# Designing a minibinder for a Streptomyces sigma factor

The target is a sigma-70 family RNA polymerase sigma factor from Streptomyces, possibly a single domain of it.

Target sequence: MTADPIAPLSEAAKRVAERLVFGDTDGAIAAHLYLSVHGVRSQLQAARRHVGCPPGASRAVLVHSLLIARHVDPPVCRRPAPHLDENEQRLLLALTRHSRNATIGAAIGVSPRDVRAEIDSLLAKTCADNTAHLLGLAHVWELLEDTASASAPSAAGPA

Starting binder sequence: PELSAEDRRLVAEILHLRQEFREAQQQLKDSPPEAMRDLVDGFLEALYEVRERASGEEVEALADQVRREFAERALEYFEGRDRALAAEILAQLA

Computed backbone of the complex, before any changes:
Amino acid sequence: MTADPIAPLSEAAKRVAERLVFGDTDGAIAAHLYLSVHGVRSQLQAARRHVGCPPGASRAVLVHSLLIARHVDPPVCRRPAPHLDENEQRLLLALTRHSRNATIGAAIGVSPRDVRAEIDSLLAKTCADNTAHLLGLAHVWELLEDTASASAPSAAGPA
Amino acid sequence: PELSAEDRRLVAEILHLRQEFREAQQQLKDSPPEAMRDLVDGFLEALYEVRERASGEEVEALADQVRREFAERALEYFEGRDRALAAEILAQLA
């Protein structure tokens, strides 16, 4: 059965997904929703199938897909958007598409073994708990709007 | 090159998940397919989450090896019981 990412999530999957954008751990979600940790994990896999994420997609890719499809709202955050330099922006964009150190590293021009350090630096700068939270915050701060224009920059004229 | 302290902890976590899966699978062998599906999903999710935190290629490779073991054991279970789930598990082996 092929996923239909536009159809609403089940109520169970939506409740779990709403916590994931805050970066909550499996244990915290389980406690909040009165589910077992195993039940939370099962619902996260169901959410991946629903939005058509590749098998083994990172939680960052999942969060990005959920937010693009508007299955959940971005997390609440009152902090102002940080300024990201070109390298940091490139890493943020790579996290929306790639789930493995090798492919993230290729996208940002670093070896796979250095990817974790780059991610940890970006998490610290943004005060994000993990990459799922980071992608939630990126949507709050509208840091990903350039992805829509990357394929046709000349259509916007000089900007 | 030696693993970082964090990666050593992740290796231990992966091996613990492998043992827990083997024990849980045995307890569920006569259960409805949905219970086995939930088991596989939960353990795969746990492995993917550990893999996301890894720095070293060796830790990622170990997580992938254990993931393939989970998928292969699940496939053996589902081939005669639920062709749709077997097909989903085969996709996860790729």
């Amino acid at each position: 059965m092929t996923a239909d990412p536009i159809a609403p999530l089940s109520e169970a999957a939506k409740r779990v997904a709403e916590r994931l954008v805050f970066g909550d751990t499996d244990g915290a979600i389980a406690a909040h929703l009165y589910l077992s940790v195993h039940g939370v994990r099962s619902q996260l896999q169901a959410a991946r199938r629903h939005v058509g994420c590749p098998p083994g997609a990172s939680r960052a890719v999942l969060v990005h897909s959920l937010l693009i499809a508007r299955h959940v709202d971005p997390p609440v955050c009152r902090r102002p958007a940080p300024h990201l330099d070109e390298n940091e922006q490139r890493l943020l964009l790579a996290l929306t598409r790639h789930s493995r150190n090798a492919t993230i590293g290729a996208a940002i021009g670093v070896s796979p073994r250095d990817v974790r350090a780059e991610i940890d630096s970006l998490l610290a700068k943004t005060c994000a708990d993990n990459t799922a939270h980071l992608l939630g915050l990126a949507h709050v701060w509208e840091l990903l709007e350039d992805t829509a224009s990357a394929s046709a920059p000349s259509a916007a004229g000089p900007a | 090159p030696e693993l970082s302290a964090e990666d050593r902890r992740l290796v231990a976590e992966i091996l613990h998940l492998r043992q827990e899966f083997r024990e849980a699978q045995q307890q569920l062998k006569d259960s409805p397919p949905e219970a086995m599906r939930d088991l596989v999903d939960g353990f795969l999710e746990a492995l993917y989450e550990v893999r996301e935190r890894a720095s070293g290629e060796e830790v990622e490779a170990l997580a992938d090896q254990v993931r393939r073991e989970f998928a292969e054991r699940a496939l053996e279970y589902f081939e005669g019981r639920d062709r749709a789930l077997a097909a989903e598990i085969l996709a996860q082996l790729a």

All structures and binding effects here are computed, and only experiments could confirm them.

## Arginine 51 to histidine, glutamate 60 to leucine

Q: Binder Arg51, in helix 2, hydrogen-bonds to the target's Gly56 backbone and lies against its Arg100. Binder Glu60, in helix 3, forms a salt bridge with Arg100 and touches Asn101. What do histidine and leucine do here?

A: The candidate is predicted to bind far more weakly than the starting design, with no reliable placement on the target. Histidine has less reach and leucine cannot form a salt bridge, so either could be responsible.

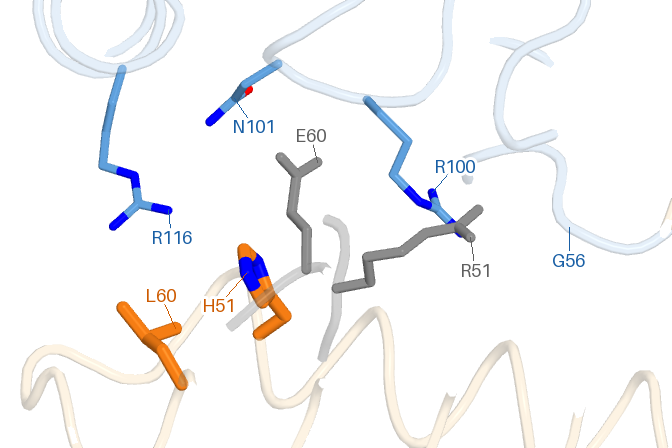
Arginine 51 to histidine and glutamate 60 to leucine near target Gly56, Arg100 and Asn101, with old side chains gray, new ones orange and target residues blue. In every panel, a dashed line is a polar contact in that particular model; some don't hold up in repeat predictions, and the text doesn't count them.

## Glutamine 92 to arginine

Q: Gln92, in the binder's helix 4, rests against target Pro55. How does arginine compare?

A: The modelled interface deteriorates sharply. Arginine still meets Pro55, but binder Asp41 loses contact with target Ser42, and binder Glu60 with target Asn101. Extra positive charge may be unwelcome on this arginine-rich surface.

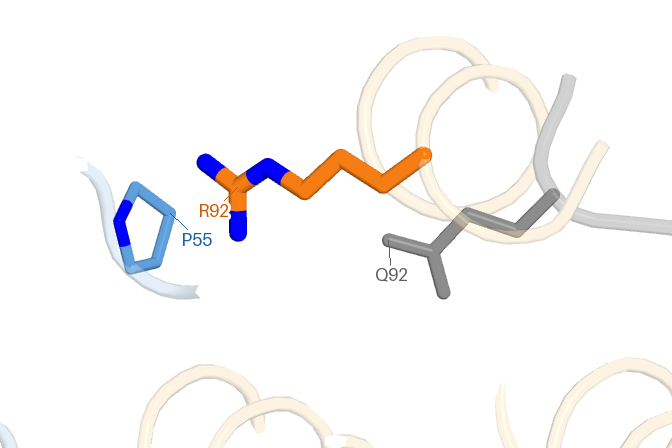
Glutamine 92 to arginine, beside target Pro55.

## Glutamine 92 to glutamate

Q: What if the same glutamine beside target Pro55 becomes glutamate?

A: This substitution is expected to enhance affinity, and the candidate becomes the running best. Glu92 only grazes target Arg49 and Pro55. Attraction to Arg49 would plausibly explain why negative charge helps where positive charge hurts.

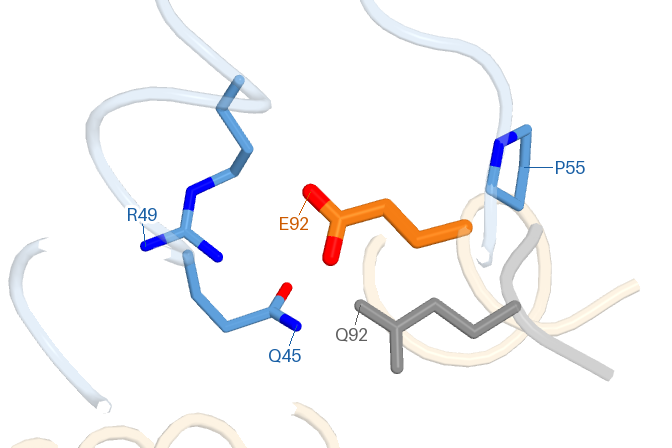
Glutamine 92 to glutamate, with target Gln45, Arg49 and Pro55.

## Arginine 51 to lysine, arginine 53 to valine

Q: In helix 2, binder Arg51 contacts target Gly56 and Arg100, while binder Arg53 brushes target Arg116. What follows from lysine and valine?

A: A large predicted loss follows, and the model finds no convincing binding position. Lysine keeps the charge but lacks arginine's flat, hydrogen-bonding tip. That may matter, although valine could also be to blame.

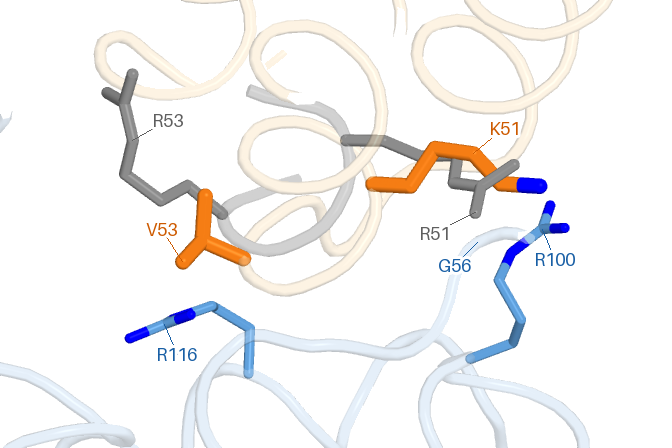
Arginine 51 to lysine and arginine 53 to valine, with target Gly56, Arg100 and Arg116.

## Glutamate 49 to threonine, glutamate 52 to arginine

Q: Both of these helix 2 glutamates lie against target Arg59. Glu52 also touches Ser58 and hydrogen-bonds with the Arg59 backbone and, through its own backbone, with Arg116. How do threonine and arginine fare?

A: Together they are predicted to diminish binding greatly. The binder docks differently, with Arg52 hydrogen-bonding to the target's Asp129 backbone and Thr49 skimming Thr25 and Asp129. Removing two acids and adding a base probably makes the original, positive site less attractive.

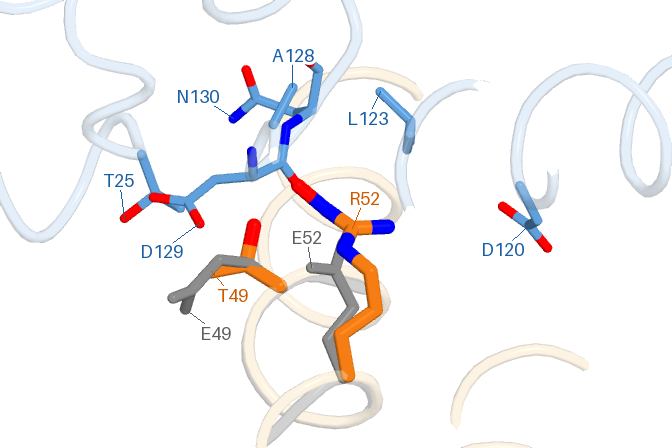
Glutamate 49 to threonine and glutamate 52 to arginine, with target residues including Thr25 and Asp129.

## Phenylalanine 43 to alanine, glutamate 57 to asparagine

Q: Binder Phe43, in helix 2, lightly touches target His38, and Glu57, in helix 3, has no consistent partner. What happens with alanine and asparagine?

A: Predicted binding is much weaker, and no dependable docking emerges. Such sparse contacts do not explain this. Phenylalanine might support the binder's own fold, but the two effects cannot be separated.

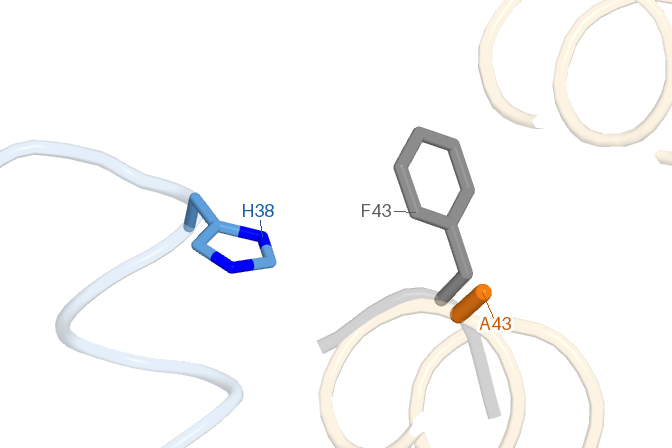
Phenylalanine 43 to alanine, beside target His38.

## Leucine 44 to glutamine, glutamate 45 to aspartate

Q: In helix 2, binder Leu44 grazes target Gln45. Binder Glu45 lies against the target's Arg41, Leu44 and Gln45, hydrogen-bonds to that glutamine, and forms salt bridges with Arg48 and Arg59. What do glutamine and aspartate bring?

A: The modelled interface improves, and both substitutions enter the running best. Binder Gln44 still grazes Gln45. Asp45 keeps both salt bridges and the packing against target Arg41 and Leu44, though it gives up Gln45 and sits near the like-charged Asp26. Elsewhere, binder Glu57 gains contact with target Pro112, while Glu60 loses its bridge to Arg100. The shorter acid may let the helix settle differently, but neither substitution can be credited alone.

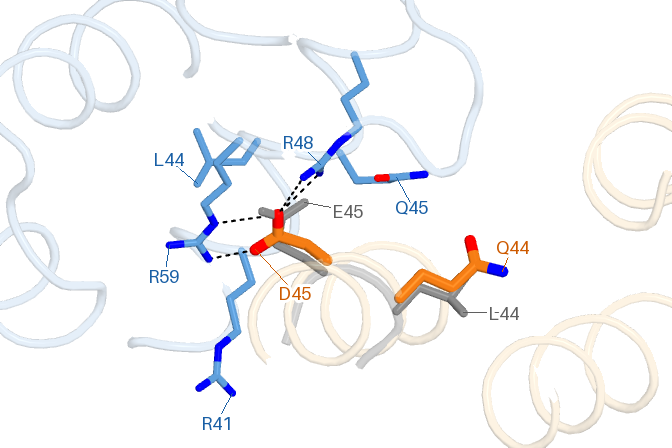
Leucine 44 to glutamine and glutamate 45 to aspartate, with target Arg41, Leu44, Gln45, Arg48 and Arg59.

## Glutamate 60 to phenylalanine

Q: Binder Glu60 now lies against target Asn101 and hydrogen-bonds to its backbone. How does phenylalanine do?

A: Expected affinity falls steeply, and the binder's position becomes uncertain. The ring cannot make that hydrogen bond and may be too bulky here.

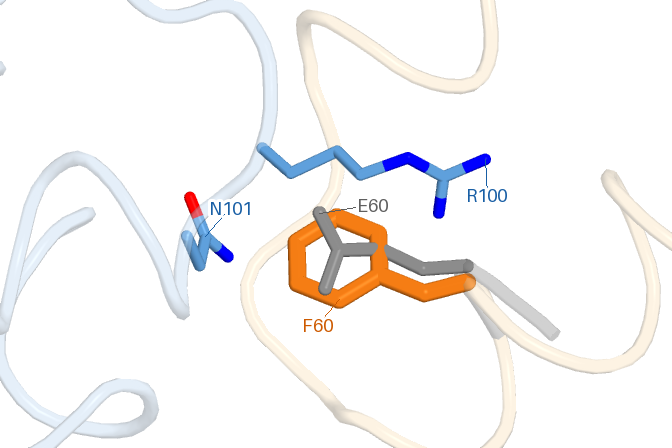
Glutamate 60 to phenylalanine, with target Arg100 and Asn101.

## Glycine 42 to alanine

Q: Binder Gly42, in helix 2, makes glancing contact with target His38, Arg41 and Ser42. What does an added methyl group do?

A: It brings a large predicted loss. Alanine presses against His38 and Ser42, and binder Asp38 loses its backbone hydrogen bond to His38. Although alanine usually stabilizes helices, this close approach seems to leave little room for a side chain.

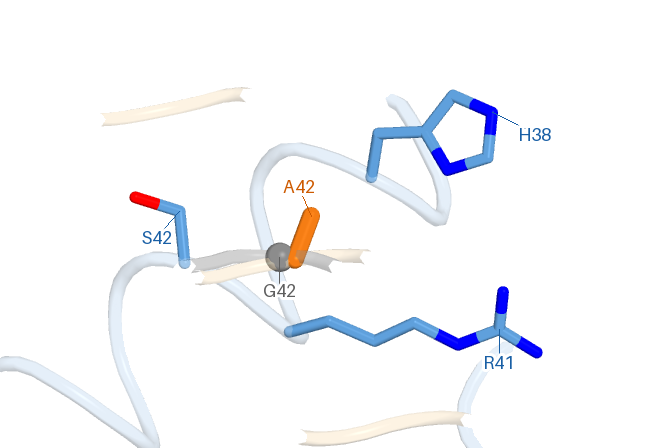
Glycine 42 to alanine, with target His38, Arg41 and Ser42.

## Arginine 37 to glutamine, aspartate 45 to alanine

Q: Binder Arg37, in helix 2, sits near the like-charged target Arg49, while binder Asp45 bridges target Arg48 and Arg59. What comes of making both neutral?

A: The candidate is predicted to bind much more weakly. Gln37 has no lasting contact, and Ala45 only brushes target Arg41, Gln45 and Arg48. Binder Glu49 picks up a bridge to Arg59 but nears target Asp26. Binder Leu39 settles against target His38, and Ser55 loses its hydrogen bond to target Asn101. Losing the aspartate's bridges is a likely cause, though Gln37 may contribute.

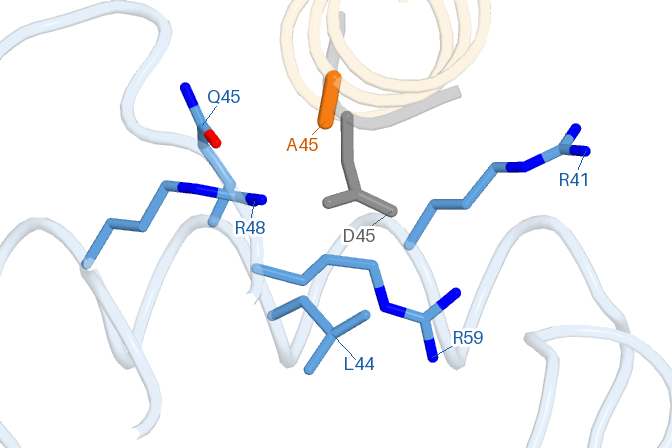
Aspartate 45 to alanine, with target Arg41, Gln45, Arg48 and Arg59.

## Arginine 37 to tryptophan

Q: With binder Arg37 close to target Arg49, what does tryptophan alone do?

A: The modelled interface deteriorates severely, leaving no trustworthy arrangement. Both candidates that remove this apparent repulsion fare badly, so Arg37 may have a role its contacts do not reveal.

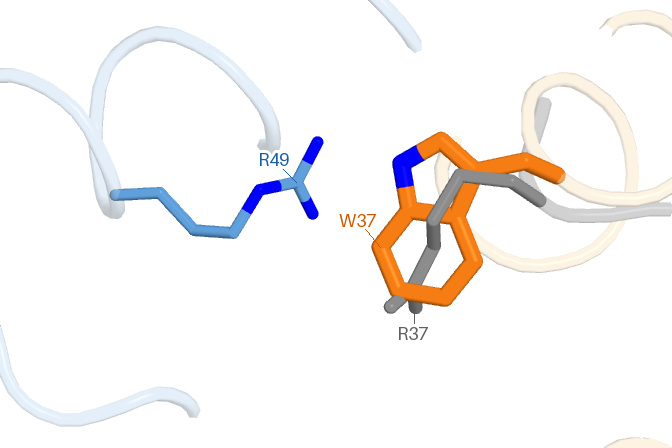
Arginine 37 to tryptophan, beside target Arg49.

## Glutamate 60 to tyrosine

Q: Binder Glu60 hydrogen-bonds to the target's Asn101 backbone. Can tyrosine, with its hydroxyl, stand in?

A: Tyrosine is expected to reduce affinity greatly, and the model cannot place the binder with confidence. Alongside the leucine and phenylalanine candidates, this suggests that the site favors a flexible acid over a greasy or aromatic group.

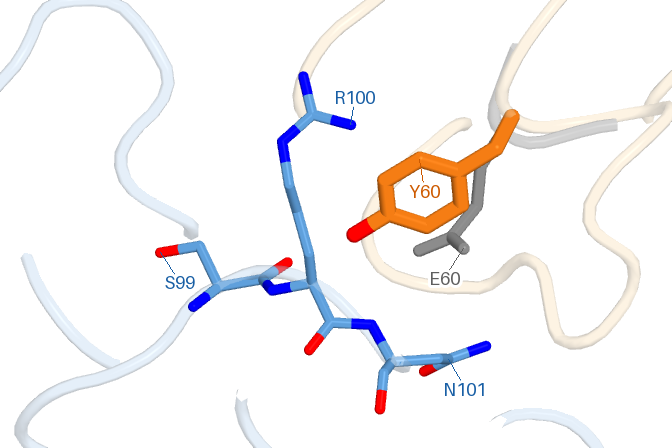
Glutamate 60 to tyrosine, with target Ser99, Arg100 and Asn101.

## Aspartate 64 to tyrosine

Q: Binder Asp64, in helix 3, forms a salt bridge with target Arg100. What if it becomes tyrosine?

A: The predicted loss is large, with no well-defined complex. Tyrosine can stack against arginine, but that apparently does not replace the charge pairing.

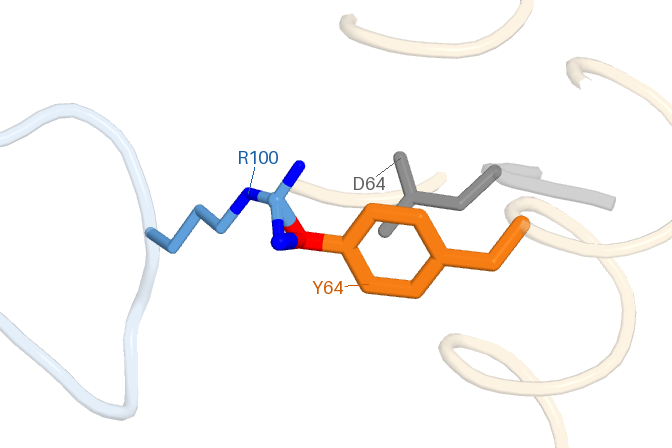
Aspartate 64 to tyrosine, beside target Arg100.

## Leucine 39 to tyrosine

Q: Binder Leu39, in helix 2, just reaches target His38. How does tyrosine compare?

A: It is predicted to diminish binding. Tyr39 lies against His38 and hydrogen-bonds to it through its own backbone. However, binder Ser55 loses its bond to target Asn101, and binder Glu57 leaves target Pro112. Closer contact at one end may tilt the other away.

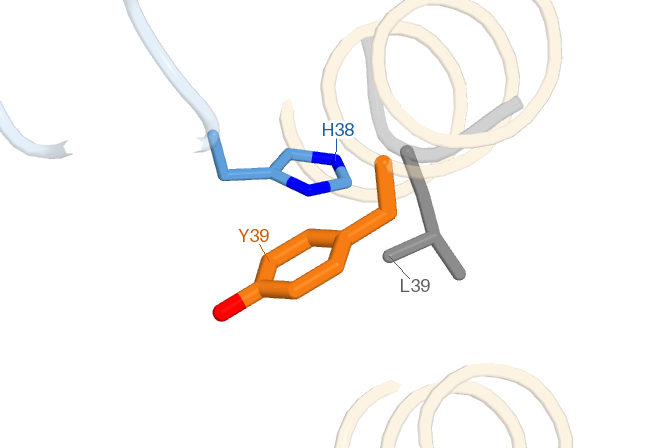
Leucine 39 to tyrosine, beside target His38.

## Tyrosine 48 to isoleucine

Q: Binder Tyr48, in helix 2, covers target Pro55 and Gly56 and hydrogen-bonds to the Pro55 backbone. What does isoleucine do?

A: The candidate is predicted to bind more tightly and becomes the running best. Ile48 gives up the hydrogen bond but nestles against target Arg48, Gly56 and Ser58. Binder Arg37, Gln44 and Glu60 gain packing against target Arg49, Gln45 and Arg100, respectively. The compact side chain probably lets the surfaces fit more closely.

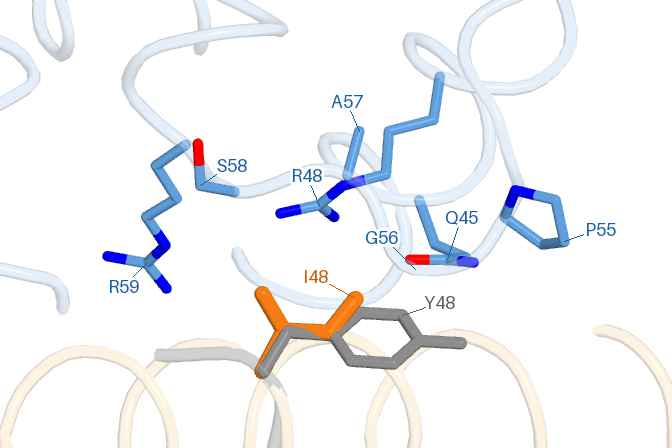
Tyrosine 48 to isoleucine, with target Arg48, Pro55, Gly56 and Ser58.

## The resulting design

The overall best carries four substitutions: leucine 44 to glutamine, glutamate 45 to aspartate, tyrosine 48 to isoleucine and glutamine 92 to glutamate. It is predicted to bind far more tightly than the starting design, with a confidently modelled interface.

Final binder sequence: PELSAEDRRLVAEILHLRQEFREAQQQLKDSPPEAMRDLVDGFQDALIEVRERASGEEVEALADQVRREFAERALEYFEGRDRALAAEILAELA

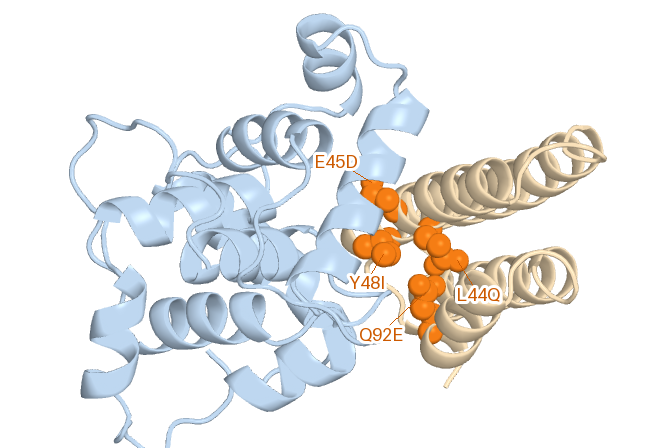
The final complex, with the target pale blue, the binder pale orange and the side chains that differ from the start as orange spheres.

## What this target wants from a binder

The predictions favor acids facing the target's arginines. In the final model, binder Asp45 bridges target Arg48 and Arg59, binder Glu60 and Asp64 pair with target Arg100, and binder Asp41, Glu88 and Glu92 pair with target Arg49. Binder Glu49 and Glu52 lie against target Arg59.

Close fit along helix 2 also appears to matter. The models prefer glycine at binder position 42 and a compact, nonpolar isoleucine at 48. They support keeping binder Arg51, which hydrogen-bonds to the target's Gly56 backbone, and Arg37, despite its positive neighbor. Binder Phe43 and Gln44 add packing, while the backbone of loop residues Ala54 and Ser55 holds target Asn101.

The predictions argue against aromatic rings at binder positions 37, 39, 60 and 64, and against arginine at 92. Paired substitutions also caution, less conclusively, against removing the acids at 45, 49 and 52. An extra local contact seems worth little if it loosens the rest of the interface.